# Design review: a helical minibinder against 6-carboxy-5,6,7,8-tetrahydropterin synthase

The site on this bacterial 6-carboxy-5,6,7,8-tetrahydropterin synthase posed a problem of mixed chemistry. Its strands, loops and helices placed histidines, charged side chains and backbone polar groups among a few nonpolar residues. Covering such a surface means displacing water, which is costly wherever a polar group is left without a partner.

Target sequence: MPKWIVSKSIEIDASHIVEGYNGPCARLHGHRWRIEASIIVEKLNEIGIGIDFSEIKQKLENLNLDHQHLNDIISPATAESLAKYIFDTLKQQGLNVLKVTVWETPNNKIEYSDD

Starting binder, 75 residues: GLEEKMREFFRKSGEYEKEARKLYKEFKEKAGKNKEARERLKEALETVKEIEDPEEAYETFRIVVRVLIKRVENQ

A model of the two together, with the target as the first chain:
Amino acid sequence: MPKWIVSKSIEIDASHIVEGYNGPCARLHGHRWRIEASIIVEKLNEIGIGIDFSEIKQKLENLNLDHQHLNDIISPATAESLAKYIFDTLKQQGLNVLKVTVWETPNNKIEYSDD
Amino acid sequence: GLEEKMREFFRKSGEYEKEARKLYKEFKEKAGKNKEARERLKEALETVKEIEDPEEAYETFRIVVRVLIKRVENQ
Repeated sequence: MPKWIVSKSIEIDASHIVEGYNGPCARLHGHRWRIEASIIVEKLNEIGIGIDFSEIKQKLENLNLDHQHLNDIISPATAESLAKYIFDTLKQQGLNVLKVTVWETPNNKIEYSDD
Repeated sequence: GLEEKMREFFRKSGEYEKEARKLYKEFKEKAGKNKEARERLKEALETVKEIEDPEEAYETFRIVVRVLIKRVENQ
């Protein structure tokens, strides 16, 4: 069956501490994170759109992750946990989520999907 | 203390020194009386100290300061 995958990302500024790590990451620090949701769409509407990019953007922004200390929201406060948290939250909201991608830094990413 | 660590950070900030000083002034105004916020900033400066690139060090500092200010304002 044909399907489309619609992806949208946003950037957030957030701090975290990774407990149990014996290096600098065990101290408070912050990143500009990029978070992306990839949504499976099986039908288009009358004008050929599956899901509006602005709808995905708004749902990501509504997670209220920007300017937050991630340890207050997830545990442990890792990129892996963040990706799963976003995935589970969007899926619970009714989106057909293929995967969530989180860049902790520009060159380091985590992808989470459910199988 | 915090003031000593901030002076060290300013010395290493290069072209970002003016912005760092402005942001630290805002921190002092909005969060400077909060003991937890001051201790958290001190902790973060130890991490920032290890960052060689002034732009990356400043960006890390800015993110932490903005988070700390928001936490104090939400208390």

The binder met the site with helices 3 and 4. A script chose the mutations, and each design was compared with the parent sequence, meaning the best design up to that point. All structures and outcomes here reflect a prediction model's view of the interface, and none was measured in a laboratory.

## Helix 4 at the target's glycine

With T60S, predicted binding came out stronger than for the parent sequence. On helix 4, binder T60 had only grazed target G30, whereas serine formed a hydrogen bond to its backbone. Removing the methyl group probably let the hydroxyl approach the strand, where glycine leaves the main chain accessible. Although binder T47 lost its hydrogen bond to target R27, T60S was carried forward.

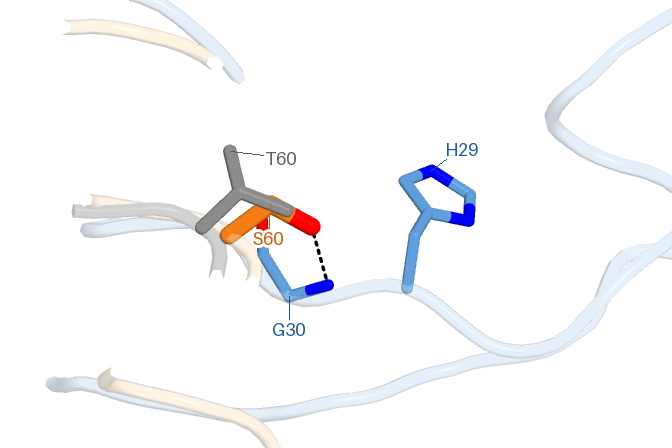
T60S is shown beside target H29 and G30, with the old side chain in gray, the new one in orange and target residues in blue. These views use one predicted model apiece and draw its polar contacts as dashes; the text counts only contacts that most of the models share.

## The leucine patch and the neighboring strands

The design combining A44K and I63K was compared with the parent sequence, and its predicted binding was judged far worse. Binder A44, on helix 3, had rested against target L28, while binder I63, on helix 4, had lain across target D13, A14, G30, H31 and R32. With the lysines, the binder could not be placed reliably. Either long, charged side chain could have disrupted a close fit, and neither was kept.

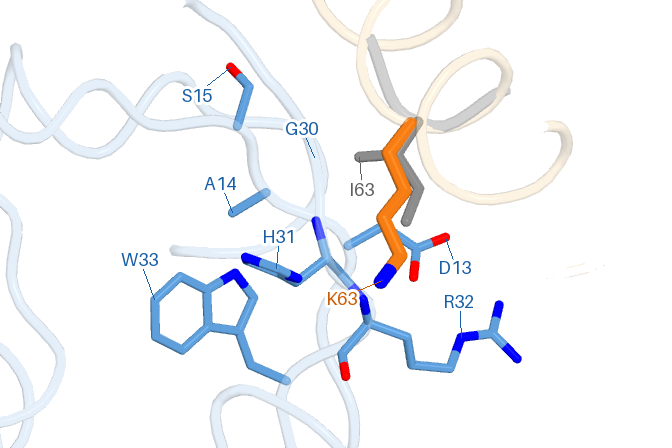
I63K is shown with the variant laid onto the earlier design's pose, near target D13 to S15 and G30 to W33.

With A44S and R71F, modelled binding came out weaker than for the parent sequence. Binder S44 stayed against target L28 and added a hydrogen bond to its backbone, but binder E43 no longer packed there. On helix 4, F71 gave up arginine's salt bridge to target D72 and found no lasting partner. The missing charge pair was a plausible cause, though the mutations were not separated. Both were dropped.

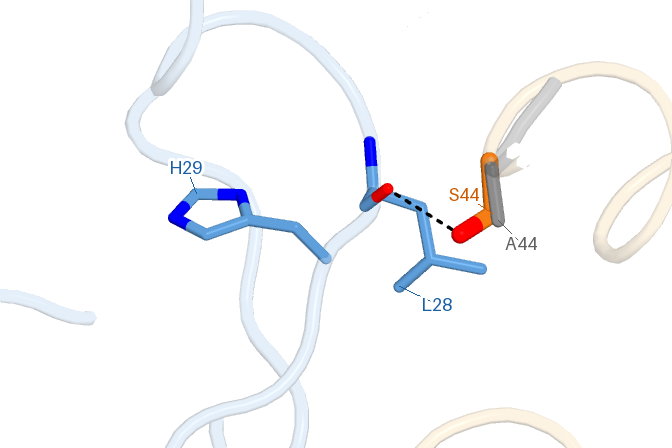
A44S is shown next to target L28 and H29.

Were E43M and T47S adopted, the prediction ran, the target would be held more tightly. On helix 3, M43 exchanged glutamate's hydrogen bond to the target L28 backbone for contact with target A26, while still lying against L28. Binder S47 preserved threonine's hydrogen bond to the L28 backbone and its contact with target H29, but no longer reached target P24. Methionine may have suited the nonpolar patch, or the smaller serine may have eased the fit. Both entered the parent sequence.

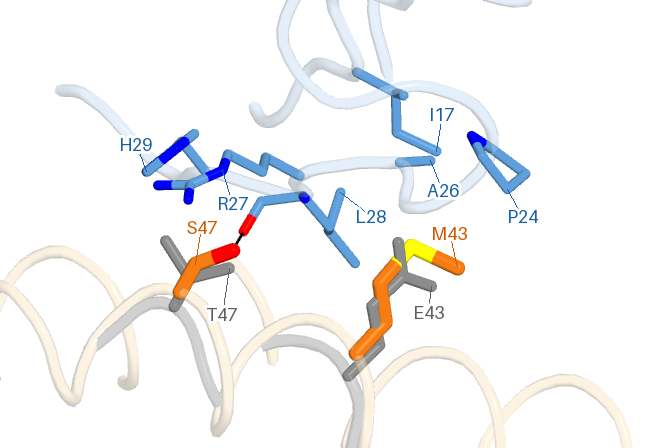
T47S and E43M are shown among target I17, P24, A26, R27, L28 and H29.

## The strand surface beneath binder position 63

The I63N design was assessed against the parent sequence, and its computed binding was far worse. Isoleucine had spanned the target's D13–A14 and G30–R32 segments, and with asparagine no dependable binding arrangement emerged. The two side chains are broadly similar in size, so the cost may have come from putting a water-loving amide in place of a fitted hydrocarbon. The mutation was discarded.

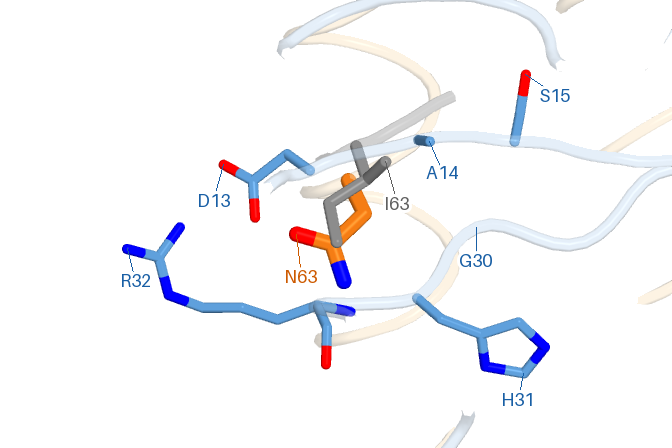
I63N is shown over target D13 to S15 and G30 to R32.

With I63L, predicted binding came out far weaker than for the parent sequence. Leucine preserved the size and nonpolar character of the residue that had bridged those strands, yet the model could not settle on a placement for the binder. Since leucine branches one carbon farther from the backbone, this suggested that shape mattered as well as hydrophobicity. Isoleucine stayed.

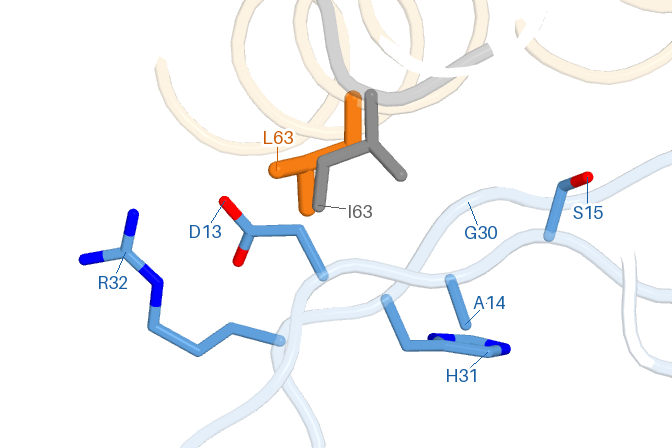
I63L is shown facing target D13, A14, S15, G30, H31 and R32.

If E50N and I63K were adopted, the target was expected to be held far more weakly. The pair removed both the binder glutamate that had formed a salt bridge with target R27 and the isoleucine on the strands, and the resulting complex was too uncertain to interpret. The earlier results made I63K the likelier cause, although E50N was not tested alone. Neither was retained.

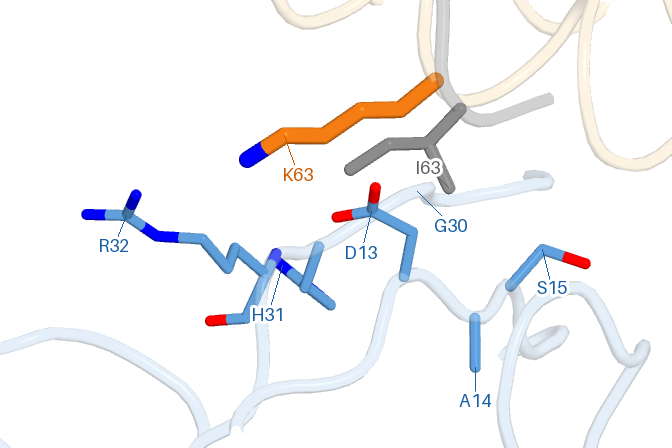
I63K is shown near target D13 to S15 and G30 to R32.

## Helix 4 along the histidine loop

The K70Y design was weighed against the parent sequence, and its predicted binding was judged about equivalent. Binder K70 had leaned on target H67 and hydrogen-bonded to the backbone of target D66. Tyrosine kept only the H67 contact, while binder V67 gained contact with target A14. These changes may have offset one another, and the parent sequence was left as it was.

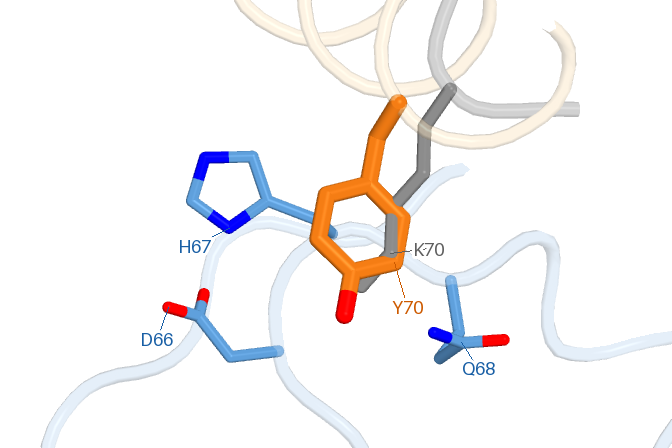
K70Y is shown alongside target D66, H67 and Q68.

With K70H and R71K, computed binding came out stronger than for the parent sequence. Binder H70 remained against target H67 without the bond to D66, and K71 preserved the salt bridge to target D72. On helix 3, binder R40 gained contact with target L28, and S47 with target R27. The mutated residues' own contacts did not explain the gain, which may have reflected a small shift of the whole binder. Both mutations were carried forward.

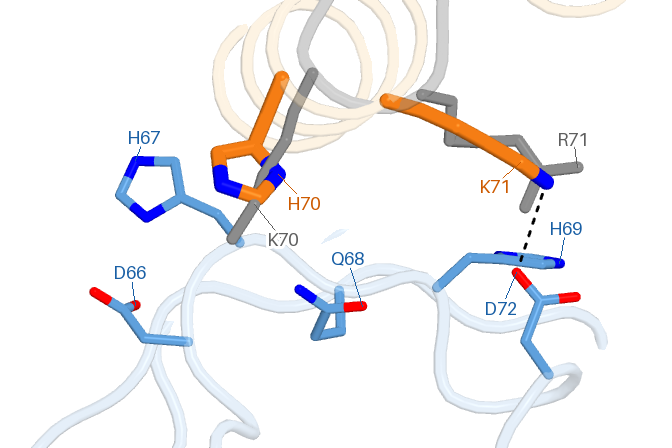
K70H and R71K are shown with target D66, H67, Q68, H69 and D72.

Adopting R66E was predicted to tighten the hold on the target. Binder R66 had scarcely reached target H67, whereas glutamate formed a hydrogen bond with it. A carboxylate is a good acceptor for a histidine donor, and this apparently outweighed both the nearby negative charge of target D13 and the loss of the salt bridge between binder E50 and target R27. R66E joined the parent sequence.

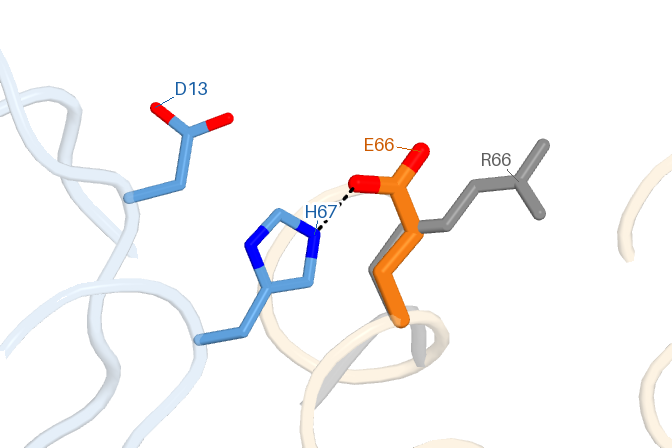
R66E is shown with target D13 and H67.

## The nonpolar center of the interface

The design carrying A44S and V64P was set against the parent sequence, and its modelled binding was judged far worse. Binder S44 touched target L28, as alanine had. Binder P64 also kept an L28 contact but exchanged target H29 for G30, and binder S60 lost its hydrogen bond to G30. Proline lacks the backbone NH that a helix relies on and may have distorted helix 4, though a cost from A44S could not be excluded. The pair was rejected.

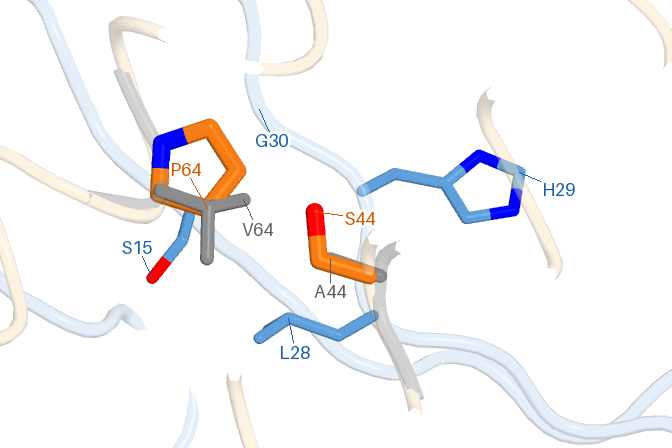
V64P and A44S are shown around target S15, L28, H29 and G30.

With I63L, now made in the updated parent sequence, predicted binding came out far weaker. This time the binder could be placed, and leucine reached target D13, G30 and H31 but missed A14 and R32. Binder R62 also lost its salt bridge to target D13, and E66 its hydrogen bond to target H67. The altered branching seemed to unsettle neighboring polar interactions, and contacts gained elsewhere did not compensate. I63 was retained.

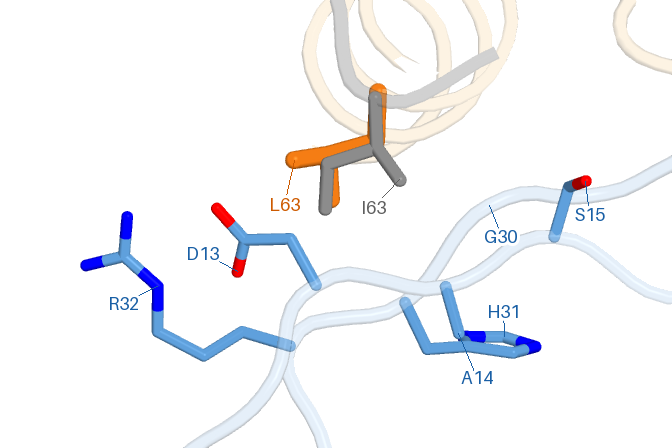
I63L is shown against target D13 to S15 and G30 to R32.

Were I63M adopted, the target would be held far more weakly, according to the prediction. Methionine kept most of isoleucine's partners, missing only target A14, and binder E50 regained its salt bridge to target R27. The contacts hardly explained so large a drop. A flexible, unbranched chain may have fitted this surface less snugly than isoleucine, which stayed in place.

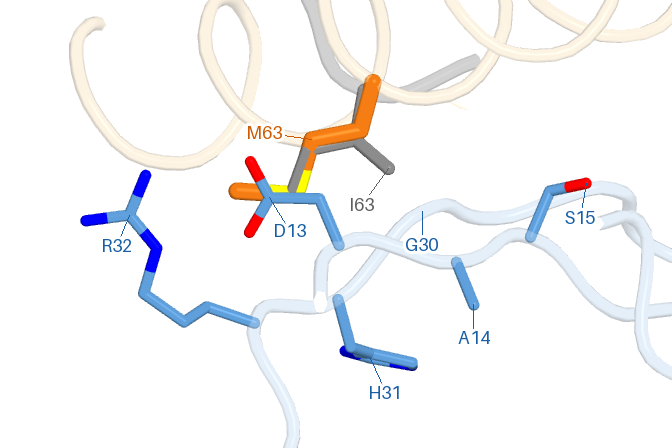
I63M is shown above target D13, A14, S15, G30, H31 and R32.

## The flanking loops and charged partners

The design pairing M43E with H70K was compared with the parent sequence, and its computed binding was judged worse. Both mutations restored starting residues, and with them the hydrogen bonds from binder E43 to the target L28 backbone and from K70 to the target D66 backbone. However, the backbone bonds from binder H70 to target H67 and from binder S47 to target L28 disappeared, as did the contact of binder V67 with target A14. M43 and H70 were kept, though their separate contributions remained unknown.

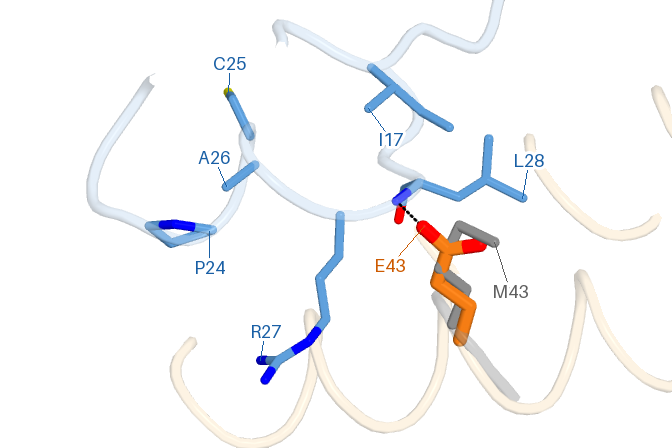
M43E is shown near target I17 and P24 to L28.

With S47P, modelled binding came out far weaker than for the parent sequence. Proline still touched target R27 and also reached H29, but it had no hydroxyl to replace serine's hydrogen bond to the target L28 backbone. That loss, along with strain in helix 3, probably accounted for the decline. Serine was kept.

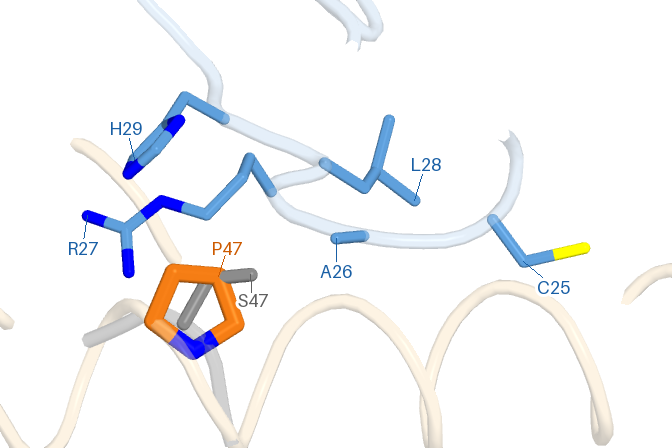
S47P is shown beside target C25, A26, R27, L28 and H29.

If R62K were adopted, the target was expected to be held more weakly. Binder R62 had formed a salt bridge with target D13 despite lying near the positive target R32. Lysine made no consistent contact, and binder E66 lost its hydrogen bond to target H67. Charge alone appeared insufficient here without arginine's longer reach and broader head group, so R62 remained.

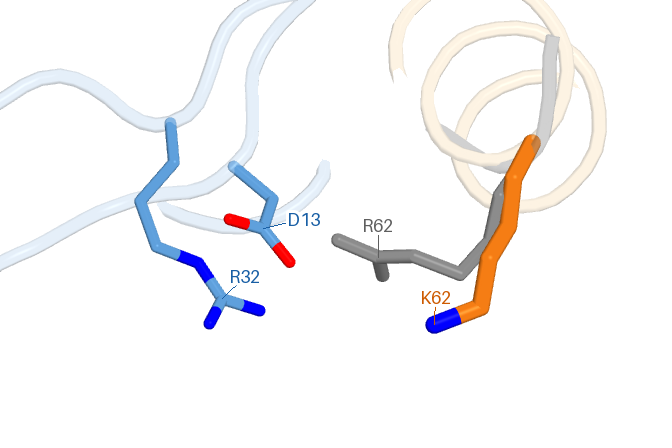
R62K is shown with target D13 and R32.

The design with V67W and K71H was assessed against the parent sequence, and its predicted binding was judged far worse. Binder V67 had nestled among target A14, H67, Q68 and H69. Tryptophan kept Q68 and H69 but exchanged the others for L28, while binder H71 lost lysine's salt bridge to target D72. The hydrogen bonds from binder R40 to target H69 and from E66 to target H67 also vanished, along with the contact of binder V64 with target H29. Crowding, loss of charge or both could have been responsible, and neither mutation was kept.

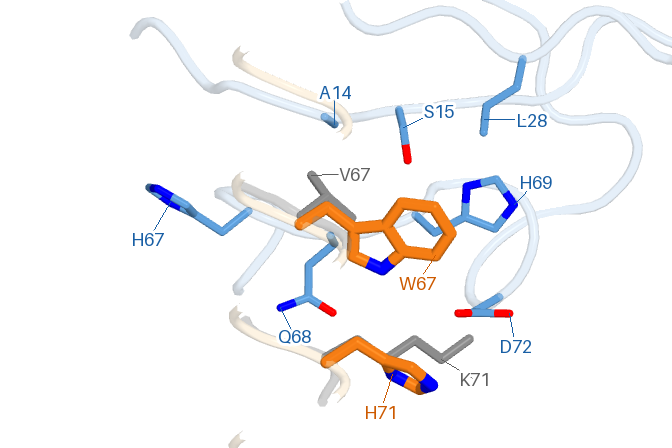
V67W and K71H are shown among target A14, S15, L28, H67, Q68, H69 and D72.

## The interface as a whole

The best design carried E43M, T47S, T60S, R66E, K70H and R71K. Its predicted binding was far better than that of the starting binder, and its interface was modelled with confidence.

Final sequence: GLEEKMREFFRKSGEYEKEARKLYKEFKEKAGKNKEARERLKMALESVKEIEDPEEAYESFRIVVEVLIHKVENQ

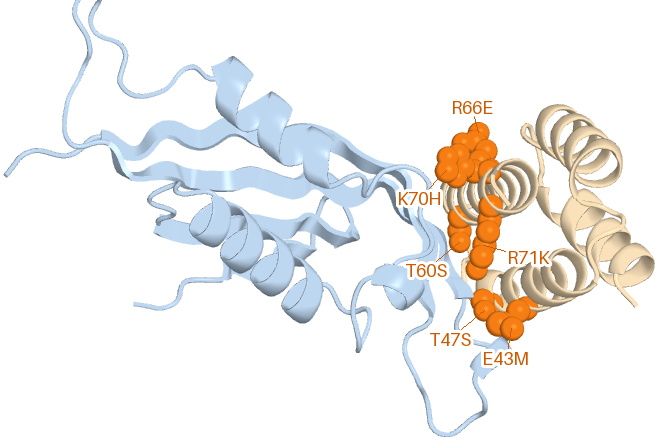
The whole final complex is shown with the target in pale blue, the binder in pale orange and the side chains that differ from the start as orange spheres.

Above all, the predictions favored isoleucine at binder position 63, lying across the target strands. Even leucine and methionine were far poorer there. Small nonpolar residues accompanied it, with binder A44 and V64 against target L28 and V67 against the histidine loop, although these positions were only mutated in pairs.

Around that center, the predictions favored serines at binder positions 47 and 60, bonded to the backbone of target L28 and G30, and glutamate at 66 for target H67. They preferred arginine to lysine at 62 for target D13, and appeared to favor a positive residue at 71 for target D72. Binder M43 on target L28 and H70 on target H67 were supported only by paired mutations, while binder R40, which reached target L28 and H69, was never varied.

The predictions disfavored designs that replaced I63, put proline in either contact helix, or combined bulk at 67 with loss of charge at 71. They gave little reason to protect the salt bridge from binder E50 to target R27, which was absent from the best design and returned in several far poorer ones.